The target is GSKIP domain-containing protein from Digenea.

Target sequence: MDAPIVSDGLSELNRSPEDDDNKLCSVEAEAAIKEVAFGVKHIVRASDSLPYTDSLAYLNVTTLEDKKMCIEISARGFCPVGEEYDKVTDNAQESEYYETIYALLSARSTLFRDQFSRRLCDRLEALKDPDPSG

Starting minibinder: SPAIRERYLEILEVLLEQANADISDEEFKEAVDDIIEDIDELIEESESSEARRRLRDAKEQLTALKGLDAETQREIIRKALN

Computed backbone of the complex, before any changes:
Amino acid sequence: MDAPIVSDGLSELNRSPEDDDNKLCSVEAEAAIKEVAFGVKHIVRASDSLPYTDSLAYLNVTTLEDKKMCIEISARGFCPVGEEYDKVTDNAQESEYYETIYALLSARSTLFRDQFSRRLCDRLEALKDPDPSG
Amino acid sequence: SPAIRERYLEILEVLLEQANADISDEEFKEAVDDIIEDIDELIEESESSEARRRLRDAKEQLTALKGLDAETQREIIRKALN
């Protein structure tokens, strides 16, 4: 009797990251690092003392204005939780949650918005020149 | 492909026009979605790998724009296209 209980989806978790549909916070953090590098002085994973998991991740950012922040990534979005690397302040959770890292940095860094506009201009203008291949 | 380029230039004109228009935030966000769809059509019709790459790069930046509030989106578009 009994115990047809199948233990697990480990084979699913052994697939490549591109096969995983979960919106893992650590995967979102890695994507954010690559996506916004153009508009900040520094962006990296926060200290090992802070979570970097499926449900919670932290990033450290230095803006082009030389302002530092610690950003929390969770199911609720992106939140600037501190004004120093690796620091989560008690009142930071009363601040705004942003849907994307772009929204957060655009709200908190005028120079990021400038770099975003410049990058958008460059990418939109690239097609005005004739394509050599036709 | 002059036809692809001409259609793309028309798309950029519409994008700037919408950023300057006196329309609601909801209407503006719909206009940006429509612009992205138009770019997707150009990607499918383009036979040049370089043109497709450039169109995809443009689409990626416009998609990143959608995460911002509408006022910020308008400001960024105006600065980029004016």

All structures and binding effects here are computed rather than measured, and may be mistaken.

## Variant 1

Q: The binder's Leu62 and Leu81 pack against the target's Leu120 and Leu124, respectively. What happens with arginine in place of Leu62 and lysine in place of Leu81?

A: Binding probably stays level, so the starting design remains the incumbent, the best so far. The binder shifts: Arg62 packs against target Leu120 and hydrogen-bonds to its backbone, while Lys81 finds no steady partner. Gains and losses may cancel.

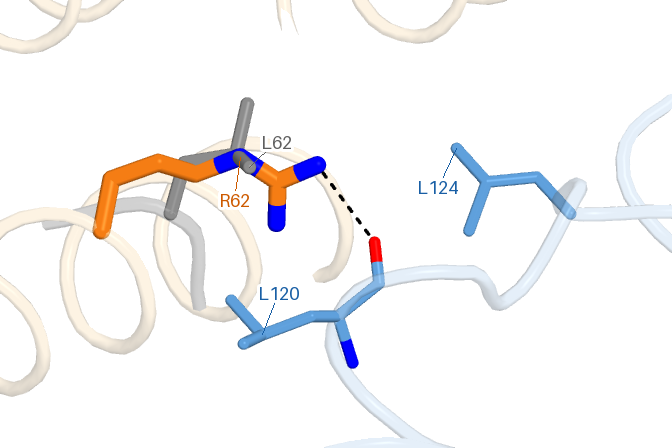
Arginine in place of Leu62 near target Leu120 and Leu124, with the old side chain gray, the new one orange and target residues blue. In every panel, a dashed line is a polar contact in that particular model; the discussion ignores those that don't recur across predictions.

## Variant 2

Q: Binder Leu55 rests on target Leu127, and binder Asp57 on target Arg123. Do phenylalanine in place of Leu55 and serine in place of Asp57 lose or gain affinity?

A: The variant loses predicted affinity. The binder moves, Phe55 has no lasting contact, and Ser57 only grazes target Leu127. Lost packing from either mutation could be responsible.

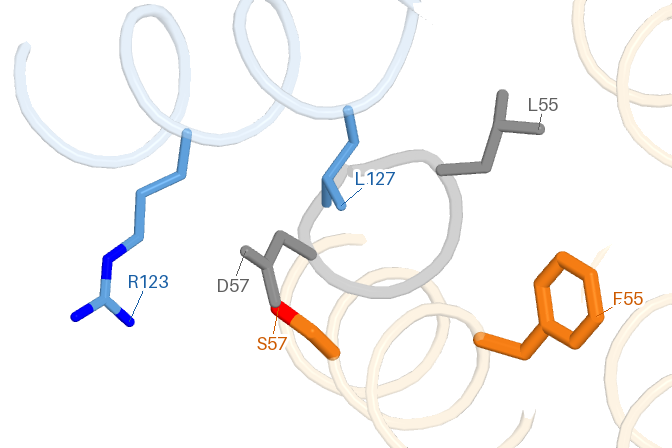
Phenylalanine in place of Leu55 and serine in place of Asp57, with target Arg123 and Leu127.

## Variant 3

Q: Binder Tyr8, in helix 1, touches target Leu124 and Leu127 and hydrogen-bonds to the Leu124 backbone. Where does arginine in place of Tyr8 land relative to the incumbent?

A: Above it in the prediction, and it takes over. Arg8 still packs on target Leu127, hydrogen-bonds to the backbone of Leu127 and Asp129, and forms a salt bridge with Asp131. A long, positive side chain seems to suit this acidic loop.

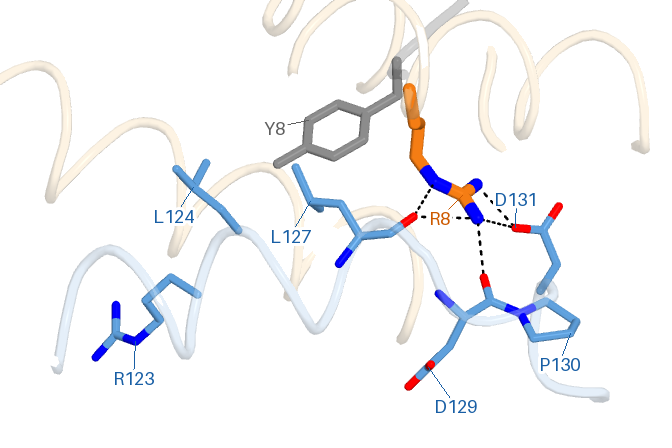
Arginine in place of Tyr8, with target Leu124, Leu127, Asp129 and Asp131.

## Variant 4

Q: Binder Leu9 packs against target Lys128. Is glutamine in place of Leu9 a gain-of-affinity mutation?

A: No, predicted affinity is unchanged, and the incumbent stays. Gln9 merely brushes target Lys128, suggesting that this packing contributes little.

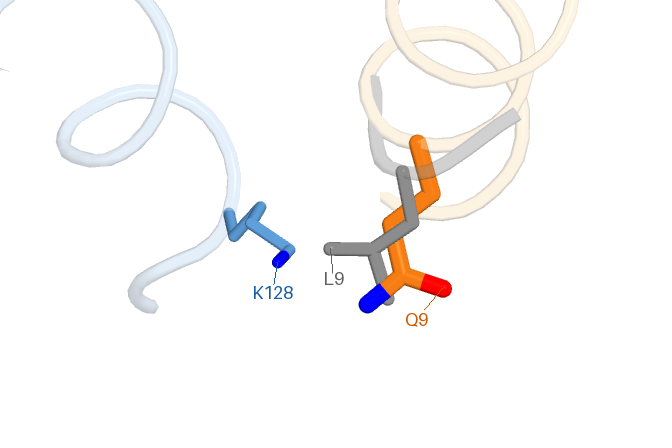
Glutamine in place of Leu9, with target Lys128.

## Variant 5

Q: Binder Leu12 contacts target Leu124 and Lys128; binder Ile76, in helix 4, contacts target Phe116 and Ser117. Would you expect proline in place of Leu12 and valine in place of Ile76 to loosen the binder's hold?

A: No, the modelled hold tightens, making this the incumbent. Both new residues keep the old partners, while binder Ile11 gains packing on target Leu127 and binder Glu60 a salt bridge with target Arg123. Smaller side chains may let the helices settle differently, though proline usually strains a helix and neither mutation is tested alone.

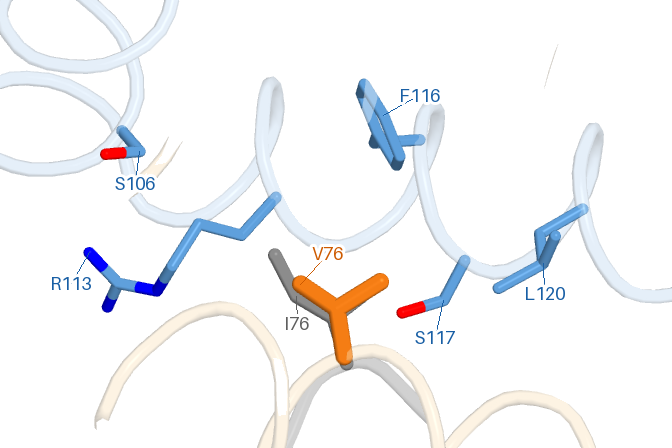
Valine in place of Ile76, with target Phe116 and Ser117.

## Variant 6

Q: Binder Ala58, in helix 3, sits against target Leu127. Does arginine in place of Ala58 bring about stronger binding?

A: No, predicted binding weakens sharply, and the mutation is dropped. No reliable bound arrangement emerges, so there are no contacts to interpret. Plausibly, a long, charged side chain cannot fit here.

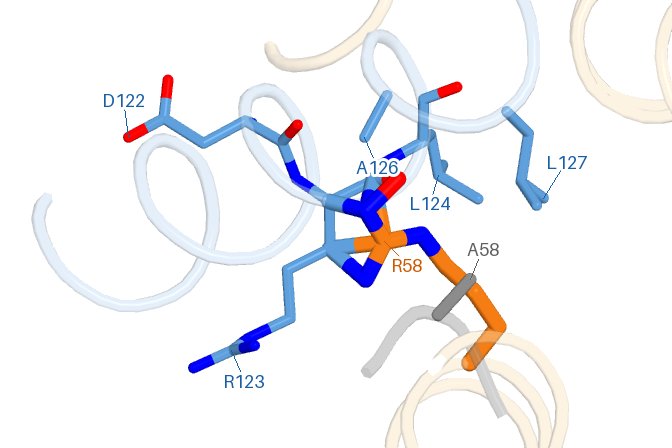
Arginine in place of Ala58, with target Arg123, Leu124 and Leu127.

## Variant 7

Q: Binder Ala58 touches target Leu127, and binder Ala80 touches target Ser117, Leu120 and Cys121. What happens with tyrosine in place of Ala58 and tryptophan in place of Ala80?

A: Binding probably deteriorates a great deal. Tyr58 reaches target Leu124 and Leu127, and Trp80 reaches target Cys121, Leu124, Glu125 and Lys128, but binder Asp57 and Glu60 lose their bonds to target Arg123. Either bulky ring may wedge the helices apart.

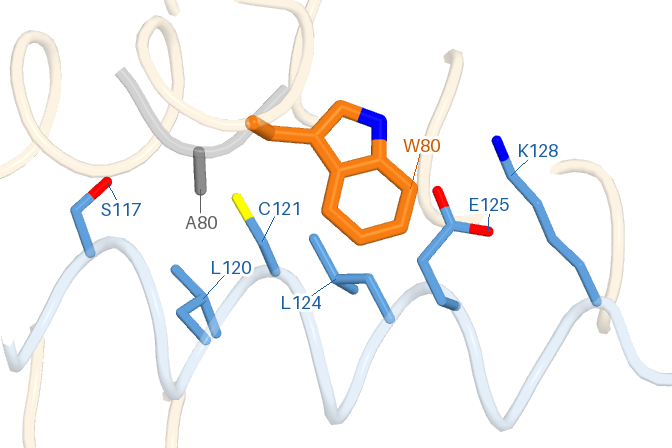
Tryptophan in place of Ala80, with target Cys121, Leu124, Glu125 and Lys128.

## Variant 8

Q: Binder Arg54 packs on target Ala126, and the binder's loop residue Leu68 on target Tyr102 and Phe116. Do glutamate in place of Arg54 and methionine in place of Leu68 lose or gain affinity?

A: The variant gains predicted affinity and becomes the incumbent. Glu54 keeps the old contact, while Met68 adds target Ser106 to its aromatic partners. Binder Gln61 also gains a hydrogen bond to target Arg123. Flexible methionine may fit this patch better, though the mutations' effects are not separated.

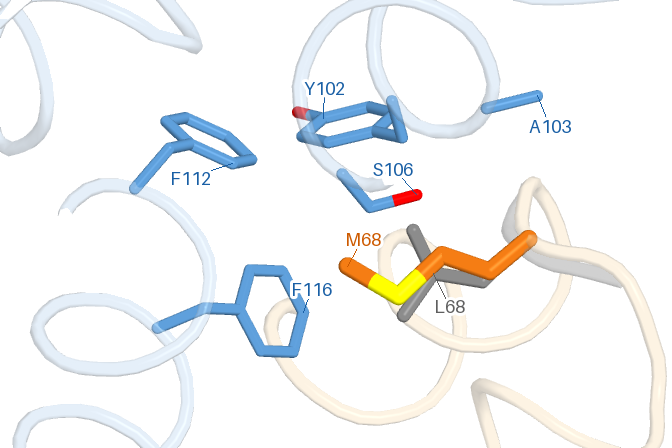
Methionine in place of Leu68, with target Tyr102, Ser106 and Phe116.

## Variant 9

Q: Binder Ala58 still lies against target Leu127. Where does glycine in place of Ala58 land relative to the incumbent?

A: Far below it in the prediction. Gly58 only skims target Arg123, the binder shifts, and its Arg8 loses a hydrogen bond to target Leu127. Since larger residues also fare poorly, alanine's methyl group probably fills a tight space while supporting the helix.

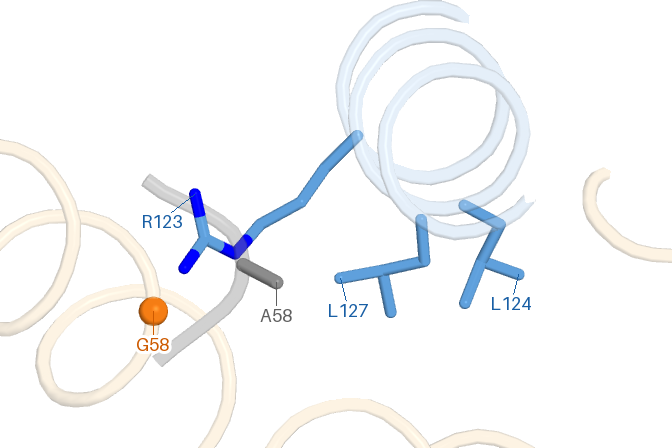
Glycine in place of Ala58, with target Arg123, Leu124 and Leu127.

## Variant 10

Q: Binder Gln61 packs on target Phe116, Arg119, Leu120 and Arg123, hydrogen-bonding to both arginines. Binder Lys79 touches target Ser117 and forms a salt bridge with Asp114. Do alanine in place of Gln61 and leucine in place of Lys79 make a gain-of-affinity pair?

A: No, they greatly reduce predicted affinity. The binder is displaced, Ala61 makes only glancing contacts, and Leu79 rests on target Arg113. Losing the hydrogen bonds, the salt bridge or both likely explains the drop.

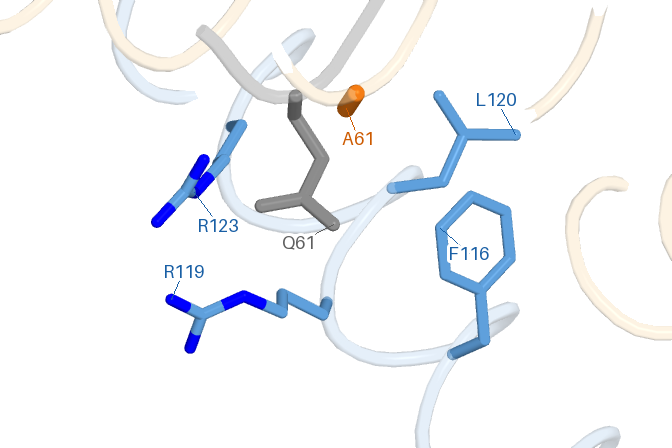
Alanine in place of Gln61, with target Phe116, Arg119, Leu120 and Arg123.

## Variant 11

Q: Would you expect valine in place of Gln61, on its own, to loosen the hold where that glutamine packs and hydrogen-bonds with target Arg119 and Arg123?

A: Yes, the modelled hold loosens. Val61 packs on target Arg119, Leu120 and Arg123, but loses Phe116 and cannot hydrogen-bond through its side chain. Glutamine's reach and amide group appear to matter.

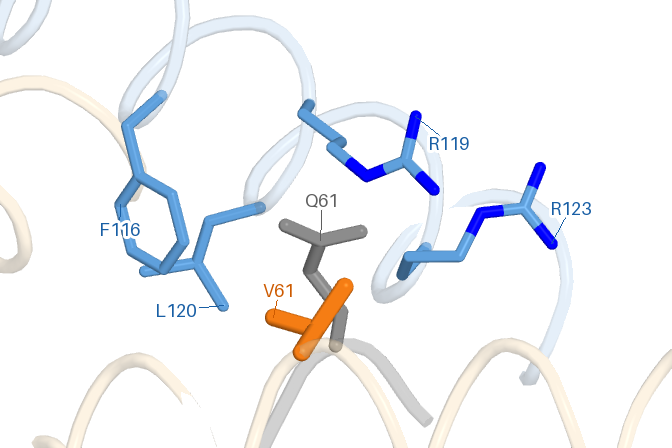
Valine in place of Gln61, with target Phe116, Arg119, Leu120 and Arg123.

## Variant 12

Q: Binder Glu54 touches target Ala126, and binder Val76 touches target Phe116 and Ser117. Do lysine in place of Glu54 and isoleucine in place of Val76 bring about stronger binding?

A: No, predicted binding about matches the incumbent, which stays. Lys54 adds a salt bridge with target Asp129; Ile76 keeps its packing on target Phe116 and its backbone hydrogen bond to Ser117. An exposed salt bridge may be worth little against competing water.

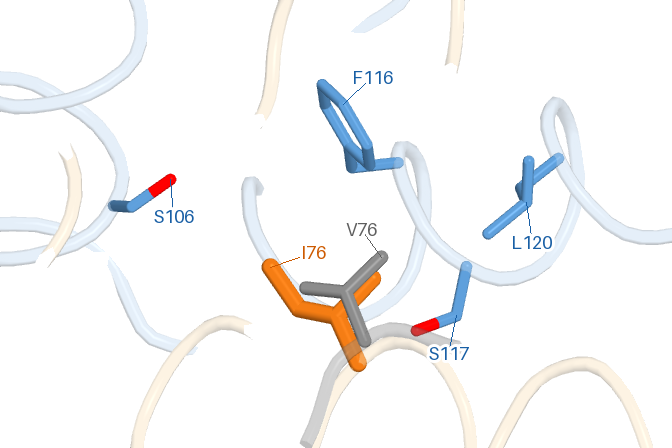
Isoleucine in place of Val76, with target Phe116 and Ser117.

## Variant 13

Q: Binder Leu9 lies along target Lys128. What happens with phenylalanine in place of Leu9?

A: Binding probably stays level, and leucine is kept. Phe9 packs on the same lysine. Taken with the glutamine result, this suggests a tolerant position.

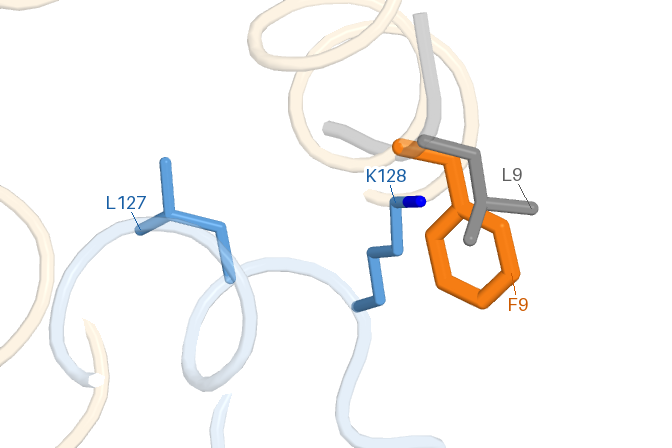
Phenylalanine in place of Leu9, with target Leu127 and Lys128.

## Variant 14

Q: Binder Glu50 just grazes target Pro132. Does aspartate in place of Glu50 lose or gain affinity?

A: Neither gain nor loss is predicted, so the incumbent stands. The shorter Asp50 makes no steady target contact, but there was probably little to lose.

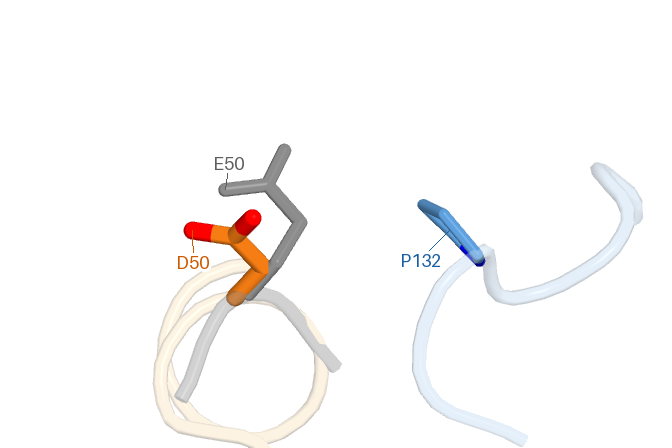
Aspartate in place of Glu50, with target Pro132.

## Variant 15

Q: Binder Glu54 packs on target Ala126. Where does glutamine in place of Glu54 land relative to the incumbent?

A: On par in the prediction, so glutamate stays. Gln54 makes the same contact. As lysine also fares similarly, charge here seems unimportant.

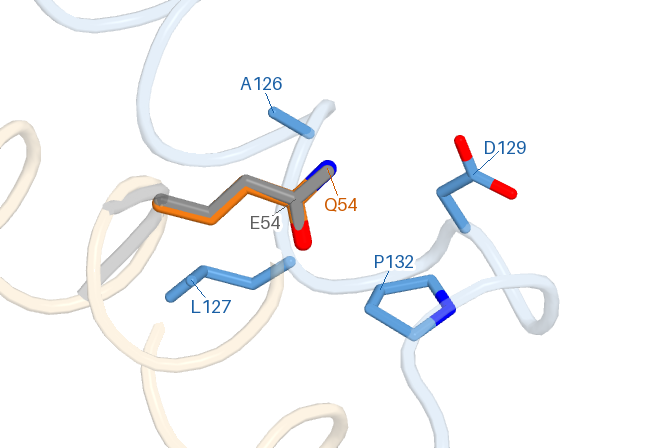
Glutamine in place of Glu54, with target Ala126 and Asp129.

## Variant 16

Q: Binder Arg5 lightly touches target Pro130. Is glutamate in place of Arg5 a gain-of-affinity mutation?

A: No, predicted affinity is unchanged, and arginine stays. Glu5 packs on target Pro130, apparently too peripheral a contact to matter.

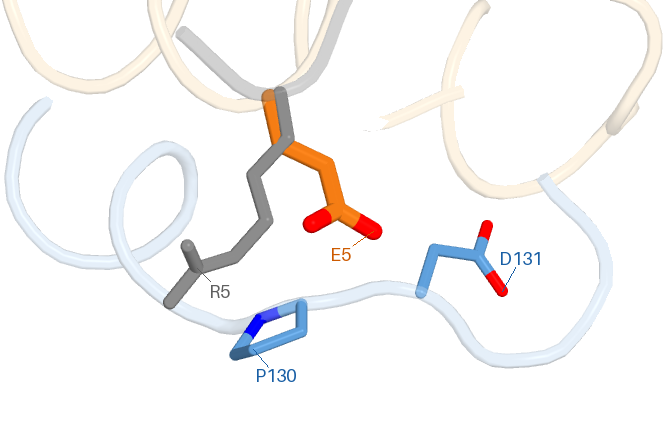
Glutamate in place of Arg5, with target Pro130 and Asp131.

## What the target wants

Variant 8 is the best design, predicted to bind far better than the start, with a confidently modelled interface. It carries Arg8, Pro12, Glu54, Met68 and Val76.

Final sequence: SPAIRERRLEIPEVLLEQANADISDEEFKEAVDDIIEDIDELIEESESSEARRELRDAKEQLTALKGMDAETQREVIRKALN

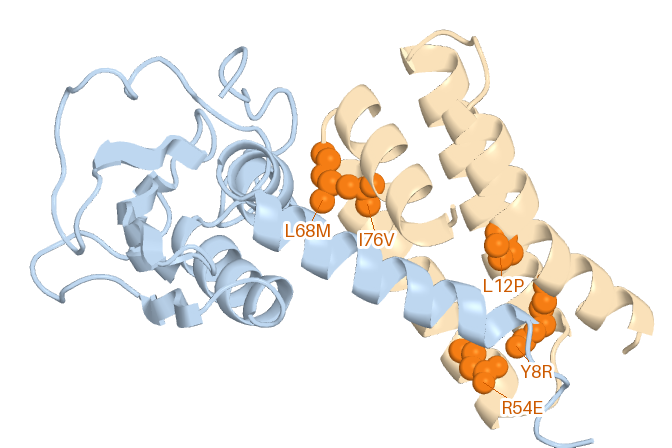
The final complex, with the target pale blue, the binder pale orange and side chains that differ from the start as orange spheres.

The predictions favor nonpolar cover for the target's helical face of Phe116, Leu120, Leu124 and Leu127. Binder Leu55, Ala58, Leu65, Val76, Ala80 and Leu81 supply much of it, with Pro12 against target Leu124 and Met68 reaching target Tyr102. Position 58 needs to stay small, with alanine the best residue tried.

They also favor well-placed polar partners: binder Arg8 for the target backbone around Leu127, and binder Gln61 for target Arg119 and Arg123. The best design additionally pairs binder Glu60 with target Arg123 and binder Lys79 with target Asp114. Binder positions 5, 9, 50 and 54 appear forgiving.

The predictions argue against bulk or glycine at binder position 58 and short nonpolar residues at 61. Tested only in pairs, tryptophan at 80 and replacements for Leu55, Asp57 and Lys79 also deserve caution.